User: The target is a Streptomyces DUF4097 family beta strand repeat-containing protein: MPTSQTLTASTSGPVRAHITSPVGTVTVTIDPALTHATLTVHTPNDDGAFAEAVVNTTLNEAPATGMPSLIADIPEPRSGTNHPGGHSPITVDVRLPGDESAVRLTTNDADLRVHGYLHDLRFTTNSGSLHAEGVHTLAAVTGAGRVEVQRIDHSLDVAVVTGDVSIGAYNGTSCRIHTGTGDISITATPAATGDMEIITRSGHITARGTSSLNEHVTVLQPISP
The starting design is a 63-residue minibinder: SDIEEFEKLPFKKARKVLPKMLEKHEGDEEVLKIIFLAYAKALKEFIENQEDDEFGDDFFDDN

Predicted structure:
């Protein structure tokens, strides 16, 4: 039998979610019909370290000016600390009301997928990829992994040691993207303004629609022809 | 060294100084790698620790 736990916010409406999930796959879904944020943690395992991590997951709520803060802690499984090249069998499904919510996700080895629109997204991982439909403000750091975002409306700061960055529609006012090894692709819309700094140590940069921006593009070690 | 001083900077200061550091060390591949990793570390710490009061707000200090 699988192990699952669903935890629900006590306060209705948008939240600032602080999530620690050392391993696994995290999906955030913005659901306009939802009244209370929920977090569901699941593993196909019925016992052992992953099942214990699911059962011991906690959700605490702290009052704050405006939106409440949710603090979710998914414990690190004892066996999950040696997880090279593969994903933990832990899945985390976060469902948030409205598009004003914000998420901070701290992981060691987890992928993040966002469906819908987040106001603020902050993601850190040693290994793992980010795929997001839309974000107002994004900050992300990965050691190894891809960052792919379809739409950014305000600001962006991304650092990737190894992996590609792709921004489909940039409407913002401040952009900084750095890769150690990896290609960077960004397409700015006519609404975009301000400064754009795109740096790769080794990789190709494709910046489209940026002629009206204060763009600084730097390739520190150009790829040979 | 300026590398050691850069490594100590909090994210907002590191972000402002980074272009000058990259220009100063142009051509020195090993130093540029160190500067990049220090910057990535500073951004990671900013996201994880001190910058909760900017959660949901624009956290770039470039106005």
């Amino acid at each position: 039998m699988p192990t699952s736990q669903t935890l629900t916010a006590s306060t209705s409406g948008p939240v600032r979610a602080h999530i620690t999930s050392p391993v696994g796959t995290v999906t955030v879904t913005i659901d306009p019909a939802l009244t209370h944020a929920t977090l569901t943690v699941h593993t196909p395992n019925d016992d052992g370290a992953f099942a214990e991590a699911v059962v011991n997951t906690t959700l605490n709520e702290a009052p704050a000016t405006g939106m409440p803060s949710l603090i979710a802690d998914i414990p690190e499984p004892r066996s999950g600390t040696n997880h090279p090249g593969g994903h933990s069998p832990i899945t985390v499904d976060v469902r948030l009301p409205g598009d004003e919510s914000a998420v901070r996700l701290t992981t060691n080895d987890a992928d993040l997928r966002v469906h819908g629109y987040l106001h603020d997204l902050r993601f850190t991982t040693n290994s793992g990829s980010l795929h997001a439909e839309g974000v107002h403000t994004l900050a992300a750091v990965t050691g190894a992994g891809r960052v792919e975002v379809q739409r950014i409306d305000h600001s962006l700061d991304v650092a990737v040691v190894t992996g590609d960055v792709s921004i489909g529609a940039y409407n913002g006012t401040s952009c900084r993207i750095h890769t150690g090894t990896g290609d960077i692709s960004i397409t700015a819309t006519p609404a975009a303004t301000g400064d754009m700094e795109i740096i790769t140590r080794s990789g190709h940069i494709t910046a489209r629609g940026t002629s009206s921006l204060n763009e600084h593009v730097t390739v520190l070690q150009p790829i040979s022809p | 060294s300026d590398i050691e001083e850069f490594e100590k900077l909090p994210f907002k200061k590191a972000r402002k100084v980074l272009p000058k550091m990259l220009e100063k060390h142009e051509g020195d591949e090993e130093v540029l790698k160190i500067i990049f990793l220090a910057y990535a570390k500073a951004l990671k710490e900013f996201i994880e620790n001190q910058e909760d009061d900017e959660f949901g707000d624009d956290f770039f200090d470039d106005n």
Where does it sit?

Model: Its second and third helices and the following loop lie across the target's repeated strands, where valines and threonines mix with charged residues such as R104, R122, D157 and R176. Nothing here is measured in a lab: both the structures and the verdict on each edit are computed predictions.

User: What do the binder edits F36→S and E48→L do together?

Model: Both are in helix 3. F36 rests on target V160, V161 and H178 through G180, while E48 touches target T106 and hydrogen-bonds to T124. The modelled interface deteriorates, leaving no reliable pose. Losing either the aromatic cover or the hydrogen bond could be responsible.

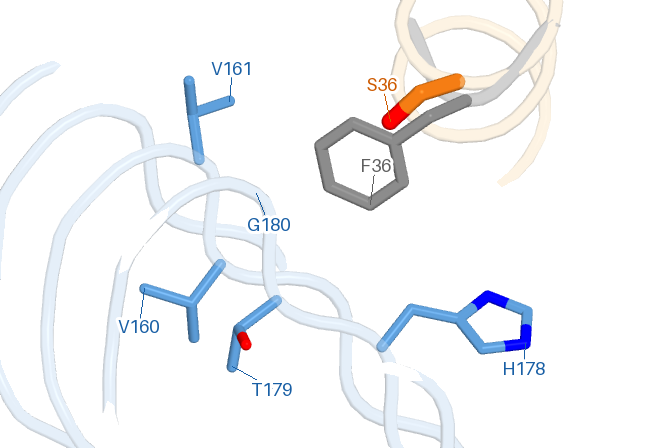
F36→S is overlaid on the earlier pose near target V160, V161 and H178, with the old side chain gray, the new orange and target residues blue. The close-ups each come from a single predicted structure, whose polar contacts are dashed; the text counts only contacts that most of the models share.

User: And P19→A with E54→P?

Model: P19 in helix 2 only grazes target R176 and E197, as loop residue E54 does target R122. This candidate's modelled interface deteriorates, and its placement is uncertain. Such faint contacts do not explain why; altered backbone flexibility might.

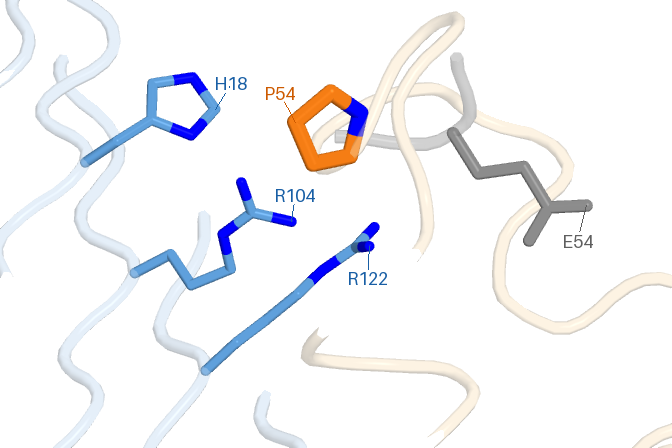
E54→P is overlaid on the earlier pose near target H18, R104 and R122.

User: What about I47→V?

Model: I47 in helix 3 nestles among target R104, R122, T124, A139 and A140. With valine, the modelled interface deteriorates and no dependable pose emerges. Isoleucine's extra carbon probably helps fill this space.

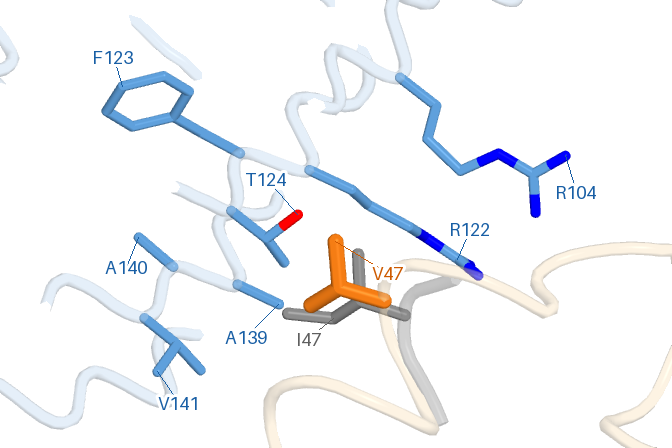
I47→V appears on the earlier pose beside target R122, T124 and A139.

User: How does L43→P fare?

Model: L43, midway along helix 3, lies against target V141 and D157. The modelled interface deteriorates sharply, with no trustworthy placement. Proline lacks a backbone amide hydrogen and likely disrupts the helix.

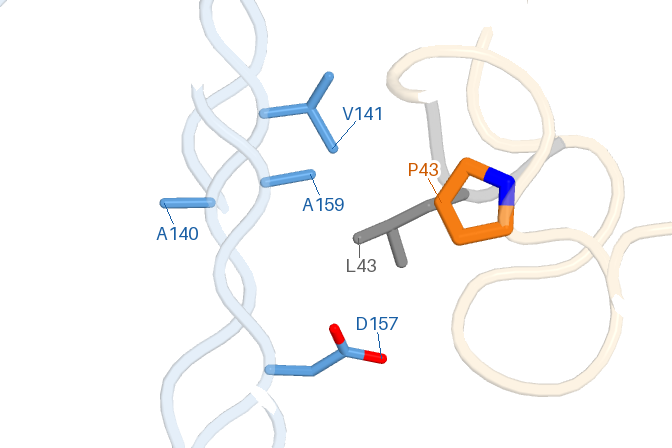
L43→P is shown with target V141, D157 and A159.

User: What happens with Y39→M and F59→Y?

Model: Y39 in helix 3 hydrogen-bonds to target D157 and touches R176 and H178; loop residue F59 leans on target R122. Together the edits make the modelled interface deteriorate, and the pose is unresolved. Methionine lacks tyrosine's ring and hydroxyl, but either edit could be the cause.

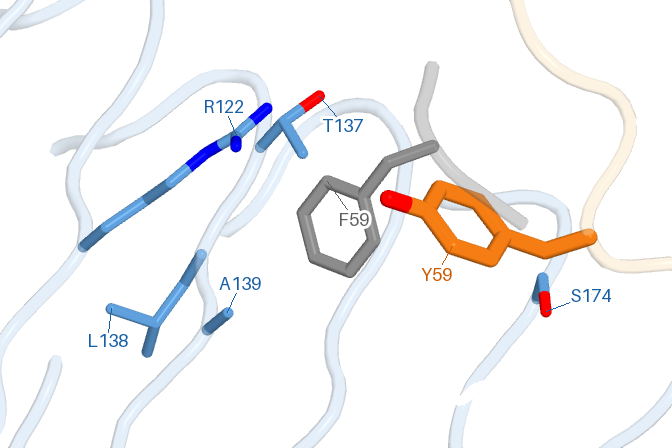
F59→Y is laid over the earlier pose near target R122, T137 and A139.

User: And K44→L?

Model: K44 reaches from helix 3 across target T124 and V141. The modelled interface deteriorates, and the binder has no clear position. A long, flexible chain with a polar tip may suit this partly polar surface better than a branched hydrocarbon.

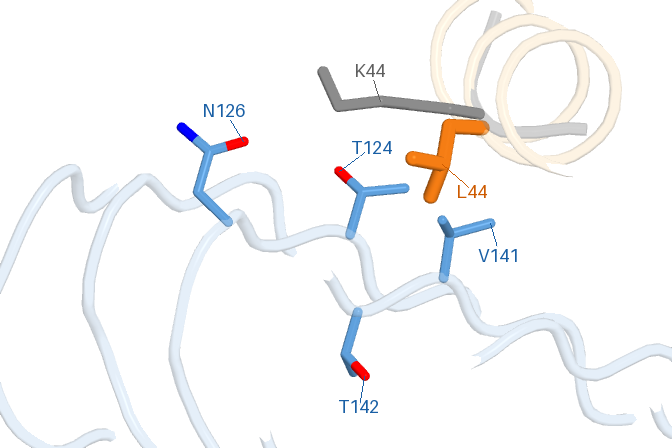
K44→L appears on the earlier pose with target T124, N126 and V141.

User: What about L18→F with E29→D?

Model: L18 in helix 2 touches target H178, and E29 in helix 3 forms a salt bridge with target R201. The modelled interface improves, making this candidate the running best. Both contacts persist, although binder R15 loses hydrogen bonds to target S174 and R176. A ring against histidine or a shorter, less mobile acid may help, but their effects cannot be separated.

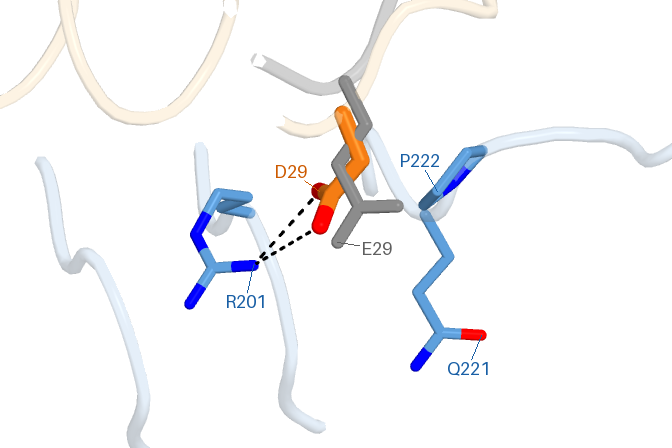
E29→D is shown beside target R201.

User: On that background, what do N49→D and D52→T do?

Model: N49 in helix 3 brushes target R104, and loop residue D52 hydrogen-bonds to target H18. There is a large deterioration in the modelled interface, with no credible pose. Removing an acid from this arginine-rich region may be costly, though N49→D could contribute.

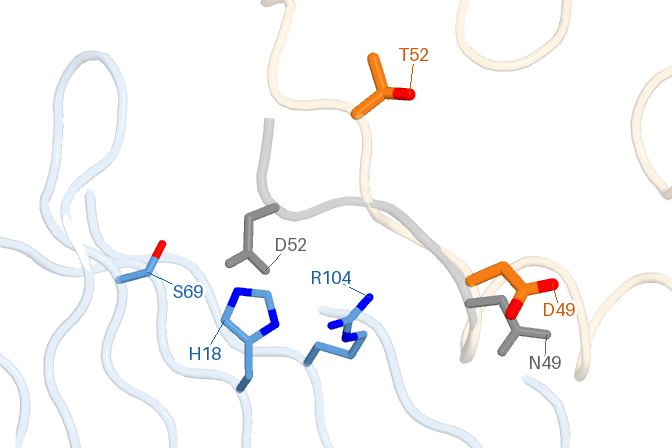
D52→T and N49→D are overlaid on the earlier pose near target H18, S69 and R104.

User: How about L43→K?

Model: The leucine still contacts target V141 and D157. The modelled interface improves greatly, and K43 joins the running best. It lies along target V141 and A159 and forms a salt bridge with D157, which loses its hydrogen bond to binder Y39. Lysine seems to serve both parts of the site, offering a hydrocarbon stem to the nonpolar residues and a positive tip to the acid.

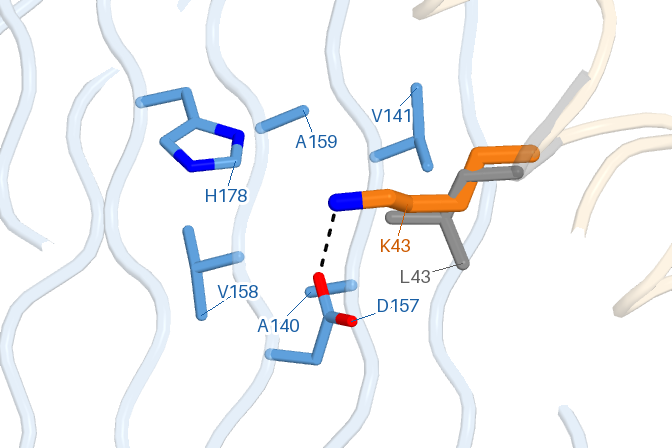
L43→K is shown among target V141, D157 and A159.

User: What does F59→D do?

Model: F59 now touches target R122, A139 and D157. The modelled interface is essentially unchanged, so the running best keeps phenylalanine. D59 pairs with target R176, and binder D52 with target R104; these salt bridges may offset the lost packing.

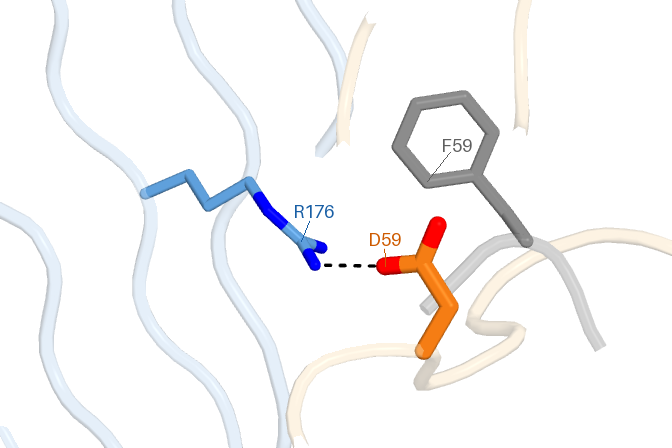
F59→D is shown near target R176, with the old binder laid onto the new pose.

User: And L32→Q?

Model: L32 in helix 3 sits against target R201 and L220. With glutamine the modelled interface improves, and the edit is carried forward. Q32 keeps only the R201 contact, but binder F36 settles onto target V160 and V161, and binder Y39 hydrogen-bonds to target H178. The benefit may come indirectly, from how the helix seats.

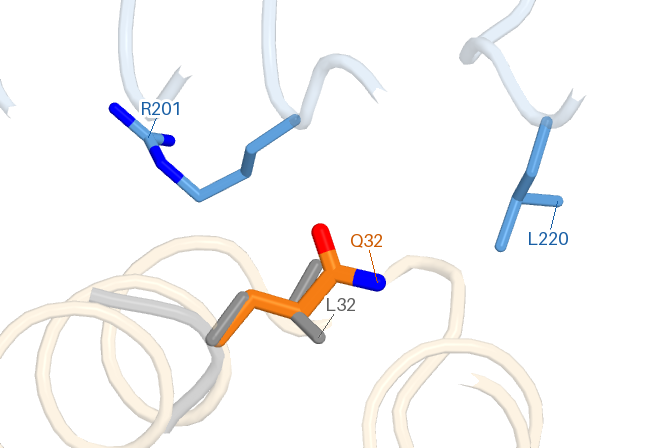
L32→Q is shown with target R201 and L220.

User: What comes of K44→I plus N49→W?

Model: K44 spans target T124, T125 and V141, while N49 skims target R104. The modelled interface deteriorates. I44 misses T125, W49 finds no stable partner, and binder E48 loses its packing against target T124. This fits a preference for lysine at 44, though the tryptophan may share the blame.

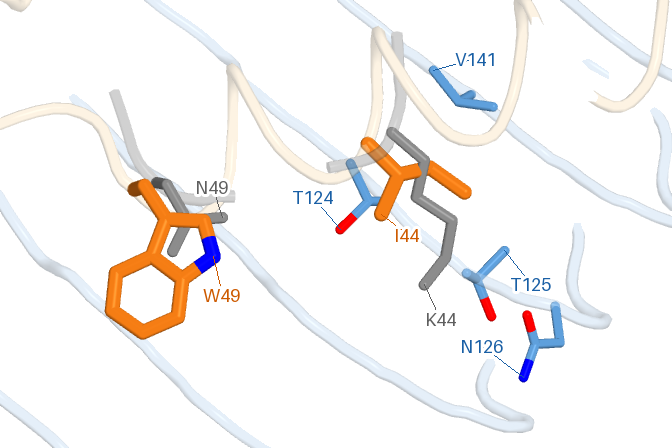
K44→I and N49→W are shown with target T124, T125 and V141.

User: What about K43→D?

Model: K43 holds the salt bridge to target D157 and touches V141 and A159. Here the modelled interface deteriorates severely, and no reliable pose remains. Aspartate probably repels D157 while being too short to replace the packing.

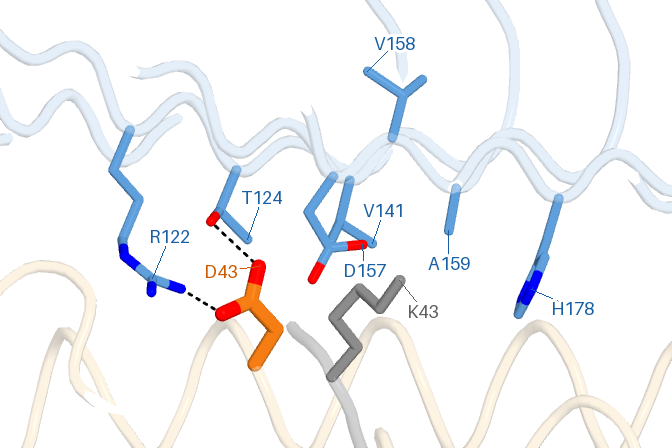
K43→D is shown near target V141, D157 and A159.

User: And K33→E?

Model: K33 in helix 3 lies against target R201, despite their like charges. The modelled interface holds about level, and K33 stays. E33 hardly reaches the arginine, so lost contact may cancel any relief from repulsion.

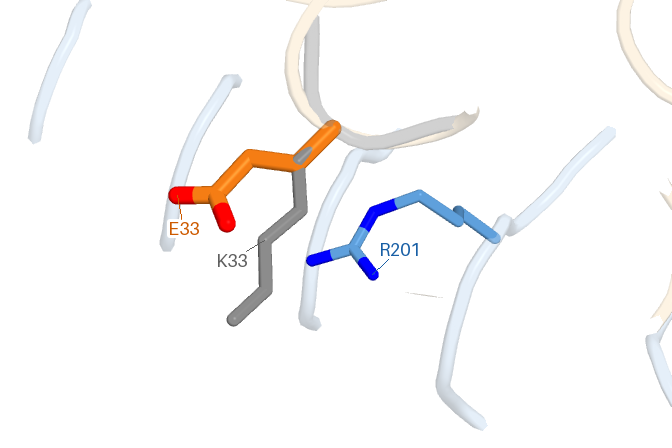
K33→E is shown beside target R201.

User: How do K43→F and F59→R fare?

Model: K43 pairs with target D157, and F59 rests on target A139 and D157. The modelled interface deteriorates for this candidate. The pose shifts, with F43 touching target A139, V141 and D157 through A159, and R59 making no lasting contact. Broader packing may not replace the salt bridge, although arginine at 59 could also hurt.

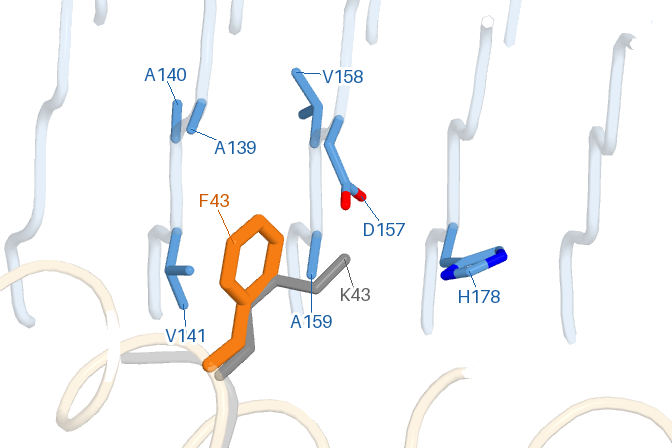
K43→F is shown among target A139, V141, D157 and A159.

User: What does E48→Y do?

Model: E48 touches target T106 and T124, hydrogen-bonding to the latter. Tyrosine makes the modelled interface deteriorate. It keeps T106 and gains a backbone hydrogen bond with target R104, but loses T124, while binder Y39 loses its hydrogen bond to target H178. Glutamate likely suits the threonine hydroxyl better than a bulky ring does.

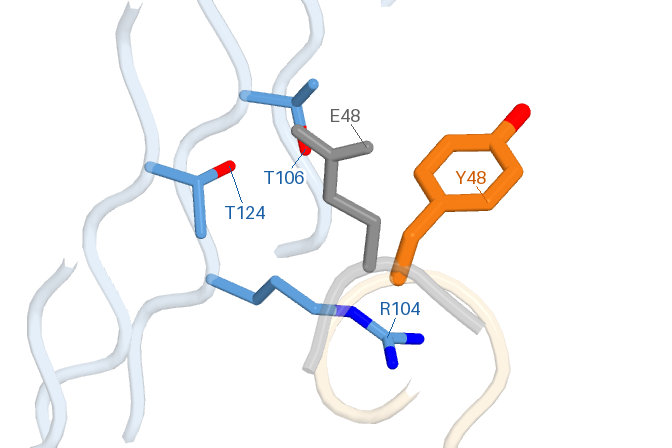
E48→Y is shown with target R104, T106 and T124.

User: Which candidate is best overall?

Model: The one carrying L18→F, E29→D, L32→Q and L43→K, whose modelled interface is confidently predicted and greatly improved over the start: SDIEEFEKLPFKKARKVFPKMLEKHEGDDEVQKIIFLAYAKAKKEFIENQEDDEFGDDFFDDN

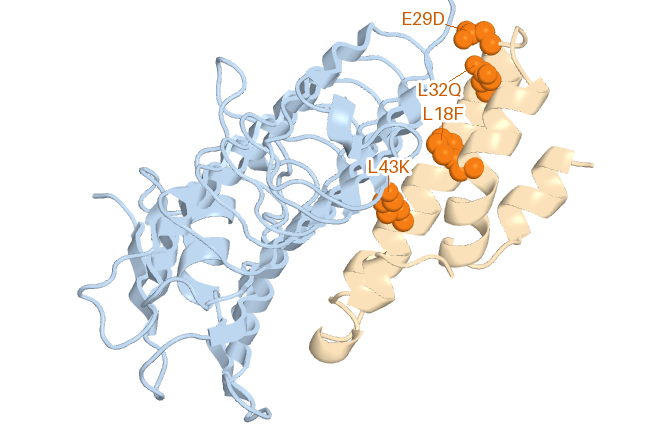
The whole complex shows the target in pale blue and the binder in pale orange, with side chains that differ from the start as orange spheres.

User: What does this target want from a binder?

Model: The predictions favor an intact helix 3 with lysine at 43, crossing target V141 and A159 to reach D157. Nearby, single edits support isoleucine at binder position 47 against target R122, T124 and A139, lysine at 44 over target T124 and V141, and glutamate at 48 to hydrogen-bond with T124. Glutamine is preferred to leucine at binder position 32, beside target R201.

Paired edits give less certain support to the binder's aromatic F18, F36 and Y39 around target H178, and to its acids, D29 facing target R201 and D52 facing target H18 and R122. Binder positions 33 and 59 each tolerate an acid without benefit.

The predictions disfavor proline or aspartate at 43 most strongly, and also count against valine at 47, branched hydrophobic residues at 44 and tyrosine at 48.